Designing a minibinder against shikimate dehydrogenase

Target, shikimate dehydrogenase: MDVSGKTKIIGLFGFPVEHTLSPAMHNAAFKAMGLDMRYLPFKVSPQDLPHAVRAIRALNLTGVNVTVPHKEKVISLLDEVDKEAQFIGAVNTIVNKDGKLTGYNTDGRGFMQSLSEAGIQVCGKKILIIGAGGASRAISYYLS

Starting binder: DDDDDDEILDLVVLLMKLLEAIEKVYKKDKKAVKKLFKQAYKYAKENFSPSIVKKFKKAIEVLEKLLFGN

All structures and changes in binding described here are computer predictions, not laboratory measurements.

1. What happens with M to N at position 16 and K to L at position 55? Binder M16 rests against target I10, G63, V64 and T93, and binder K55 against target M33. Predicted affinity is about the same, so the starting design stays. In a shifted pose, N16 hydrogen bonds to target H26 and N65, while L55 keeps the methionine contact. The new polar bonds may make up for the lost packing.

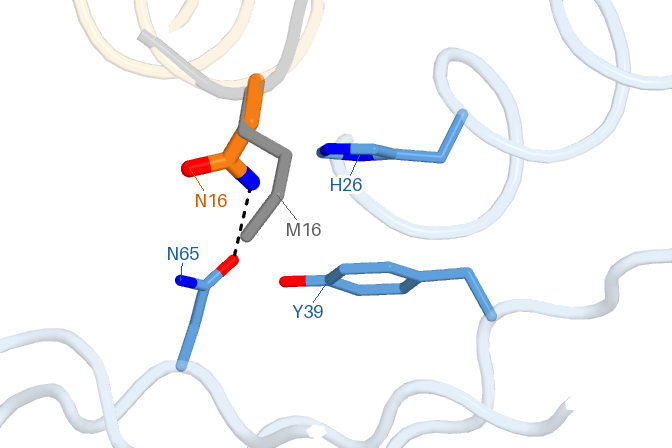
M to N at binder position 16, the old binder laid onto the new pose, with the old side chain gray, the new one orange and target H26, Y39 and N65 blue. The close-ups each come from a single predicted structure, whose polar contacts are dashed; a bond that most other predictions lack is treated as absent in the text.

2. How does the binder fare with V to M at position 13 and L to A at position 67? The valine touches target V95, and the leucine target M25. This candidate is predicted to bind more weakly and is dropped. M13 spreads over target T93, V95 and Y104, but binder positions 66 and 67 both lose target M25. Uncovering that methionine may cost more than the longer side chain gains.

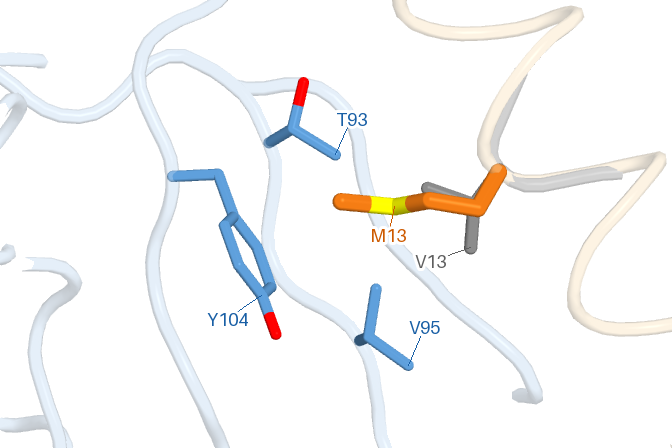
V to M at binder position 13, with target T93, V95 and Y104.

3. What about L to E at position 36 and A to K at position 40? Both lie in the binder's second helix, without lasting target contact. The pair comes out behind the starting design in the prediction. Neither new residue engages the target, so the contacts do not explain the loss. Charges at these formerly nonpolar sites might disturb the binder's own fold.

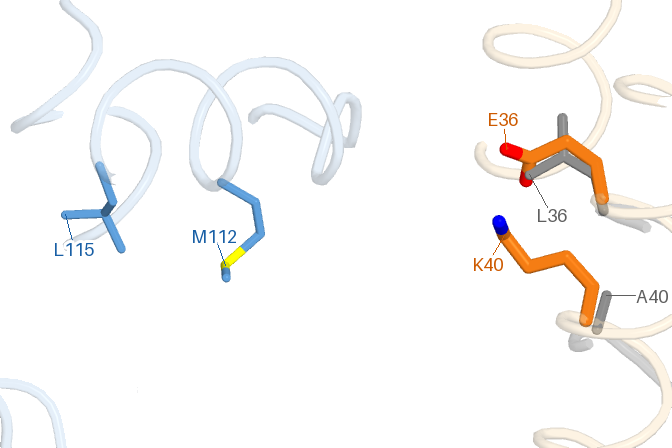
L to E at binder position 36 and A to K at position 40, with target M112 and L115.

4. What follows from L to E at position 15 and E to D at position 20? In the first helix, L15 lies against target H26, A29 and F30, while E20 sits near the like charge of target D107. Predicted affinity is lower, and neither replacement is kept. E15 hydrogen bonds to target H26, and D20 to target N92. Plausibly these bonds cannot pay for placing a charge in a largely nonpolar patch, and D20 still faces the target's aspartate.

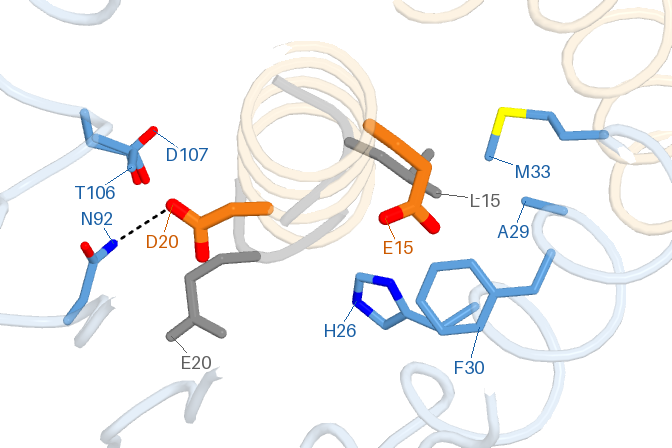
L to E at binder position 15 and E to D at position 20, with target H26, A29, F30, M33, N92, T106 and D107.

5. How do D to F at position 6 and L to M at position 63 compare? Binder D6 only grazes target K97, while L63, in the third helix, covers target M25 and A29. The pair is predicted to destabilize the complex and is discarded. Both new residues keep the old partners, but the pose moves and binder K24 loses its salt bridge to target D107, which may account for the decline.

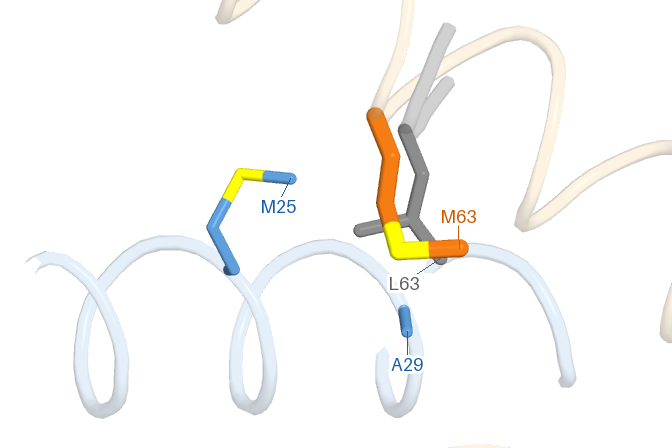
L to M at binder position 63, with target M25 and A29.

6. What is the effect of L to T at position 15 and Q to N at position 39? The leucine contacts target H26, A29 and F30, and the glutamine brushes target E117. The candidate is predicted to be tolerated, with no gain to carry forward. T15 settles against target M33, N39 skims target Q113, and binder K55 hydrogen bonds to the backbone of target M33. Position 15 apparently can accept a smaller, uncharged residue.

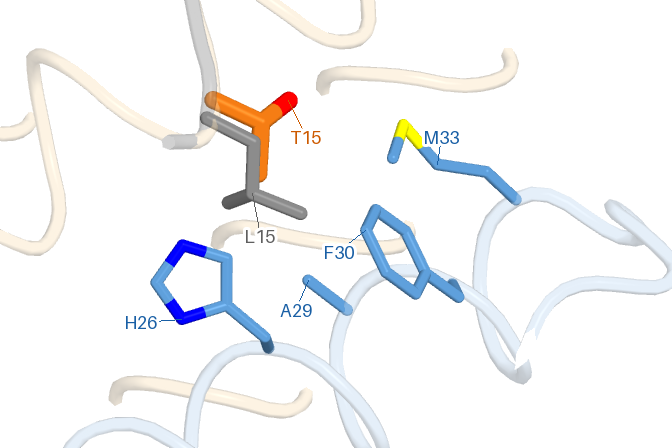
L to T at binder position 15, with target H26, A29, F30 and M33.

7. What comes of L to W at position 18 and E to Q at position 23? Binder L18 has no steady partner, whereas E23 hydrogen bonds to target T20 and the backbone of target L21. Predicted affinity hardly moves, and the starting design remains. W18 finds no lasting contact, while Q23 hydrogen bonds to target T20 and S22 and leans on target M25. Glutamine probably substitutes because it preserves glutamate's reach and polar tip.

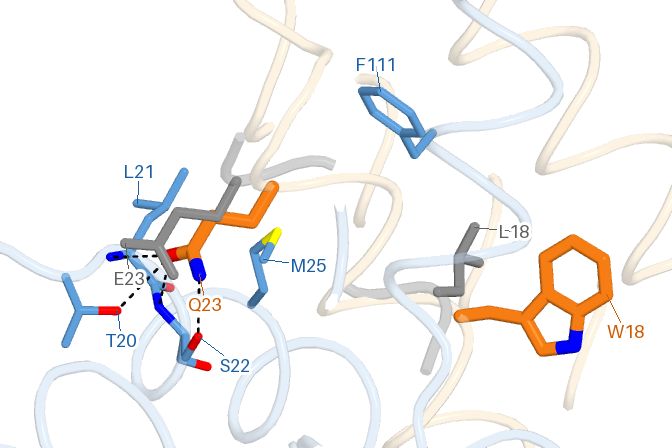
E to Q at binder position 23 and L to W at position 18, with target T20, L21, S22, M25 and F111.

8. Where do D to E at position 6 and L to M at position 15 lead? The aspartate scarcely reaches target K97, and the leucine meets target H26, A29 and F30. This candidate comes out level in the prediction and is not adopted. The longer E6 forms a salt bridge with target K97, and M15 lies against target A29 and M33. The bridge may add little, or be offset by the altered packing.

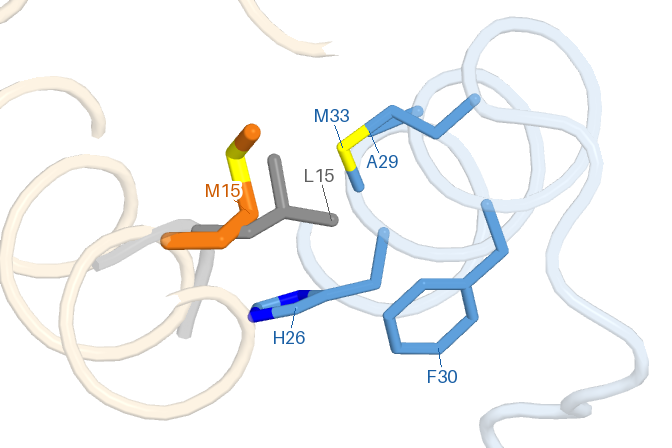
L to M at binder position 15, with target H26, A29, F30 and M33.

9. What about L to F at position 11 and E to T at position 20? Binder L11 touches target M33, and E20 lies close to the acidic target D107. The candidate is predicted to bind more tightly and becomes the best design so far, carrying both replacements forward. F11 keeps the methionine contact, T20 lightly meets target N65, N92, T106 and D107, and binder E23 gains packing against target S22 and M25. Relief of charge repulsion is a likely reason, though the phenylalanine may contribute too.

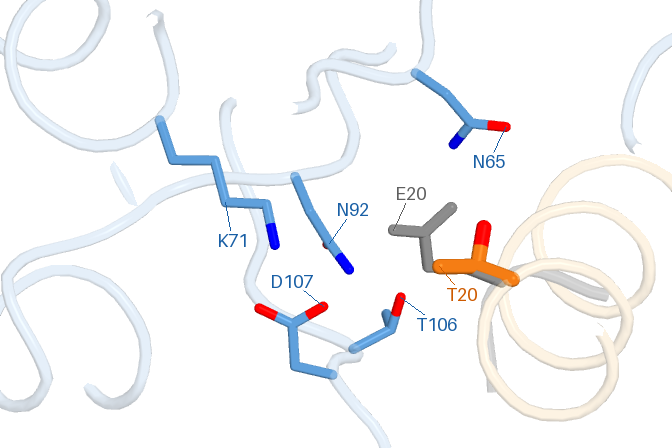
E to T at binder position 20, with target N65, K71, N92, T106 and D107.

10. How does this design respond to E to R at position 23 and L to S at position 63? Binder E23 engages the stretch of target T20, L21 and S22 as well as M25, and binder L63 covers target M25 and A29. Predicted affinity is far lower, and the pair is dropped. No reliable pose emerges, so new contacts cannot be described. Reversing a charge at a hydrogen-bonding site while removing nonpolar packing may take away two supports at once.

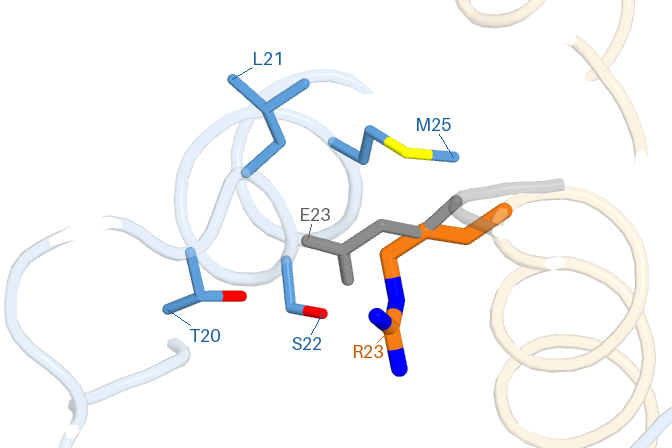
E to R at binder position 23, with target T20, L21, S22 and M25.

11. What happens with L to V at position 19 and L to F at position 63? The first leucine lies against target M25 and H26, the second against target M25 and A29. The candidate comes out behind the best design so far in the prediction. Both new residues retain those partners, and V19 adds target S22, but binder M16 loses target G63 and V64, and binder K17 loses target F111. Changing side-chain shapes here may loosen the fit farther along the helix.

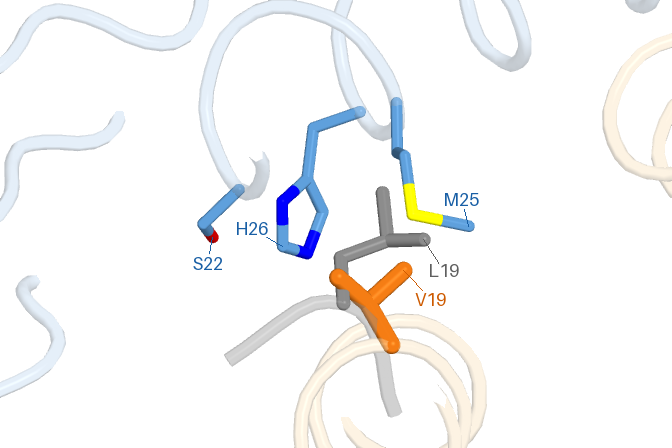
L to V at binder position 19, with target S22, M25 and H26.

12. What do E to D at position 23 and L to R at position 67 bring? The glutamate hydrogen bonds to target T20 and L21, and the leucine touches target M25. The pair is predicted to be severely damaging and is set aside. R67 still meets the methionine, but D23 only grazes target T20, L21 and S22. Aspartate, one carbon shorter, probably lacks the reach, although a charge beside the methionine could also hurt.

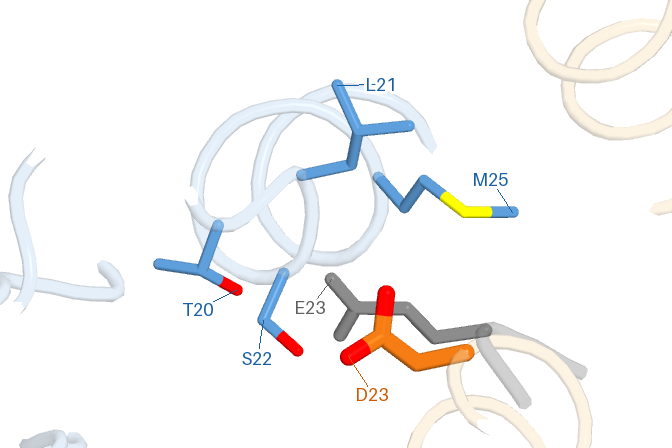
E to D at binder position 23, with target T20, L21, S22 and M25.

13. How do M to L at position 16 and L to Y at position 19 fare? Binder M16 rests on target strand residues I10, G63 and V64, and binder L19 on target M25 and H26. This candidate is predicted to bind much more weakly and is not kept. Its pose is too uncertain to read contacts from. Tyrosine may be too bulky, or branched leucine may fit poorly where flexible methionine lay.

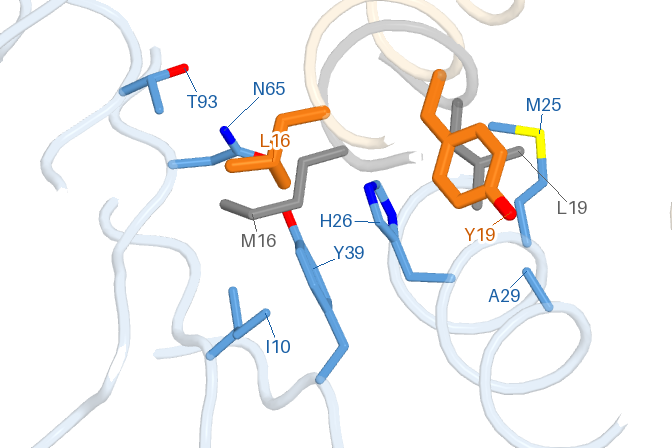
M to L at binder position 16 and L to Y at position 19, with target I10, M25, H26, A29, Y39, N65 and T93.

14. What follows from M to Q at position 16 and I to D at position 52? The methionine contacts target I10, G63 and V64, while the isoleucine just reaches target M33. Predicted affinity is far lower than for the best design so far. Q16 only skims target H26, N65 and T93, and D52 has no steady partner. Unlike the earlier asparagine, glutamine seems to give up packing without gaining hydrogen bonds, and the new charge may also unsettle the third helix.

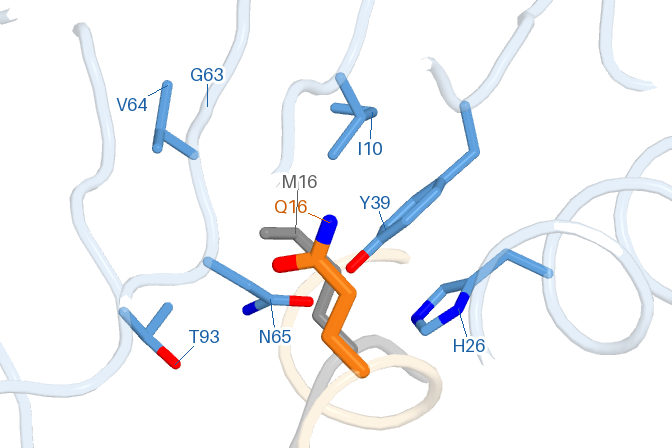
M to Q at binder position 16, with target I10, H26, Y39, G63, V64, N65 and T93.

15. What about I to R at position 22 with E to D at position 23? Binder I22 brushes target M25, and E23 bonds to target T20 and L21 while lying against target S22 and M25. The candidate comes out far behind in the prediction and is discarded. R22 grazes target M112, and D23 retains only the bond to target T20. Suspicion again falls on the shorter side chain, though the arginine could share the blame.

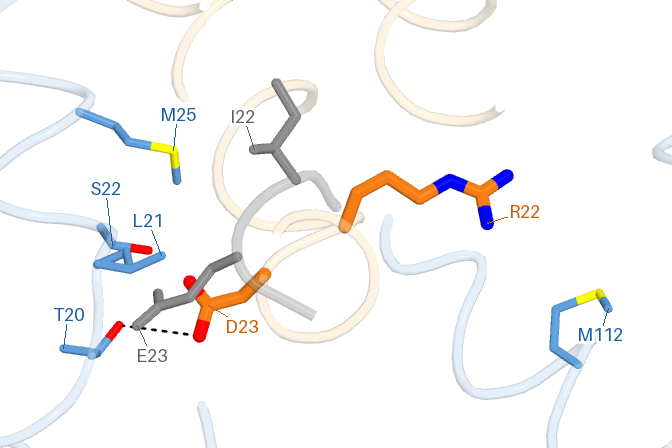
E to D at binder position 23 and I to R at position 22, with target T20, L21, S22, M25 and M112.

16. What is the effect of K to L at position 17 and E to P at position 23? The lysine lies along target T106 and F111, and the glutamate bonds to target T20 and L21. The pair is predicted to destabilize the complex greatly and is dropped. In a shifted pose, L17 meets target T93 and T106, P23 touches only target M25, and binder Y26 loses target L21. Proline cannot make glutamate's side-chain hydrogen bonds and tends to distort helices, making it the likelier cause.

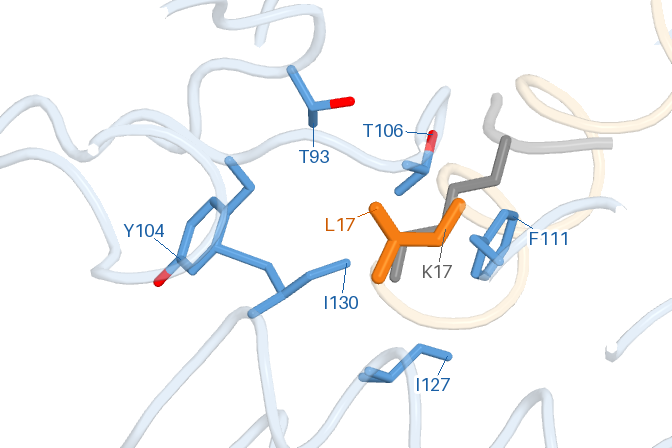
K to L at binder position 17, with target T93, Y104, T106, F111, I127 and I130.

17. Where do V to S at position 13 and Q to D at position 39 lead? Binder V13 contacts target V95, and Q39 lightly touches target M112 and L115. Predicted affinity is essentially unchanged, so the best design so far stands. S13 still meets target V95, D39 rests on target L115, and binder K17 gains a backbone hydrogen bond to target T106. Neither original side chain appears essential.

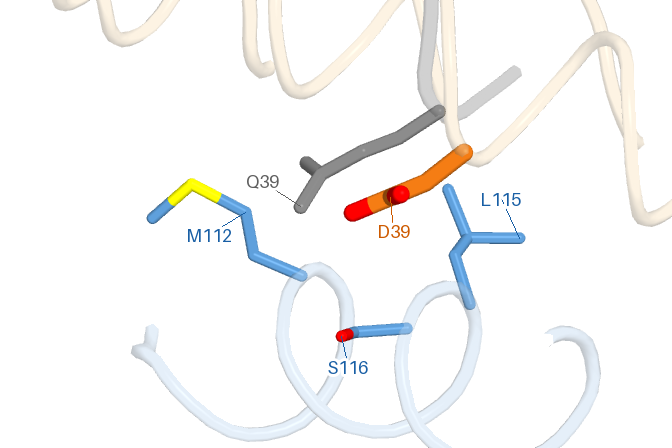
Q to D at binder position 39, with target M112, L115 and S116.

18. What comes of L to Y at position 36 and A to S at position 40? In the best design so far, L36 lies against target M112 and A40 grazes target L115. The replacements are predicted to be tolerated but bring no advantage, and are not kept. Neither new residue holds a target contact, while binder D6 gains a salt bridge to target K97. These sites may accept uncharged replacements more readily than the charged pair tried earlier.

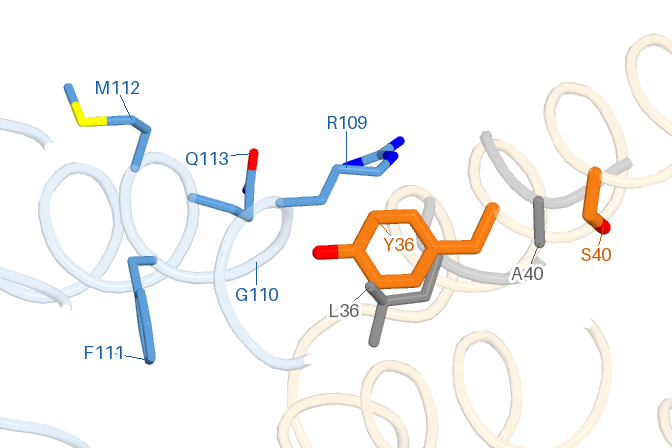
L to Y at binder position 36 and A to S at position 40, with target R109, G110, F111, M112 and Q113.

19. How does the binder fare with K to F at position 17 and K to R at position 58? Binder K17 contacts target T106 and F111, and K58 brushes target A32. Predicted affinity is higher, and both replacements are kept. The pose shifts, and F17 nestles among target T93, Y104, T106, F111, S114, L115 and A118, while binder L36 gains target F111. R58 remains at the fringe. The ring filling a largely nonpolar pocket probably explains the gain, though it is not tested alone.

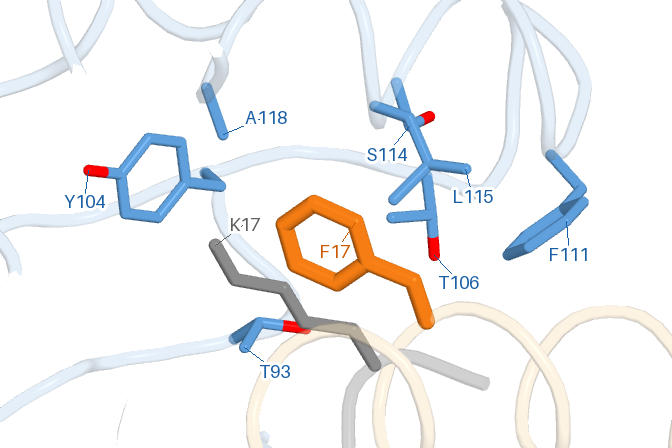
K to F at binder position 17, with target T93, Y104, T106, F111, S114, L115 and A118.

The best design overall is candidate 19, which comes out far ahead of the start in the prediction. It carries L to F at position 11, K to F at position 17, E to T at position 20 and K to R at position 58, and its interface is modelled with confidence.

Final binder: DDDDDDEILDFVVLLMFLLTAIEKVYKKDKKAVKKLFKQAYKYAKENFSPSIVKKFKRAIEVLEKLLFGN

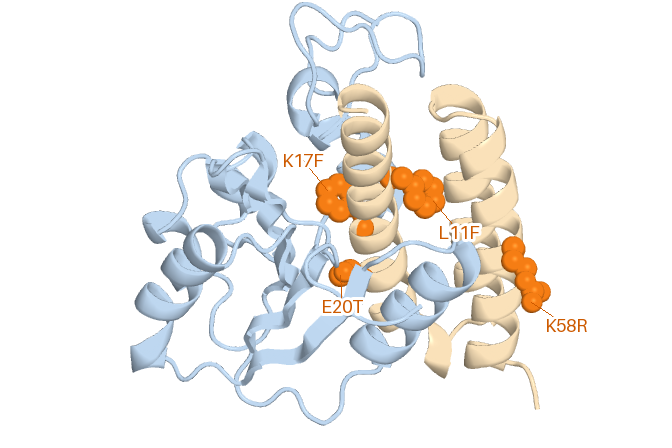
The whole final complex, with the target pale blue, the binder pale orange and side chains that differ from the start as orange spheres.

What does this target want from a binder? The predictions favor a largely nonpolar face on the first helix: an aromatic ring at position 17 near target Y104 and F111, M16 against the target's strands, L19 on target M25 and H26, and F11 on target M33. Polar contacts complete that face. Position 23 does best with the reach of glutamate or glutamine toward target T20, while near target D107 the favored design has a small neutral residue at position 20 and a salt bridge from K24. On the third helix, the predictions favor leucines at positions 63 and 67 covering target M25.

Candidates fare worse in the predictions when they put aspartate, arginine or proline at position 23, glutamate at position 15, leucine or glutamine at position 16, or charges at positions 36 and 40, and when they replace L19, L63 or L67. Because the replacements come in pairs, each of these preferences is an inference.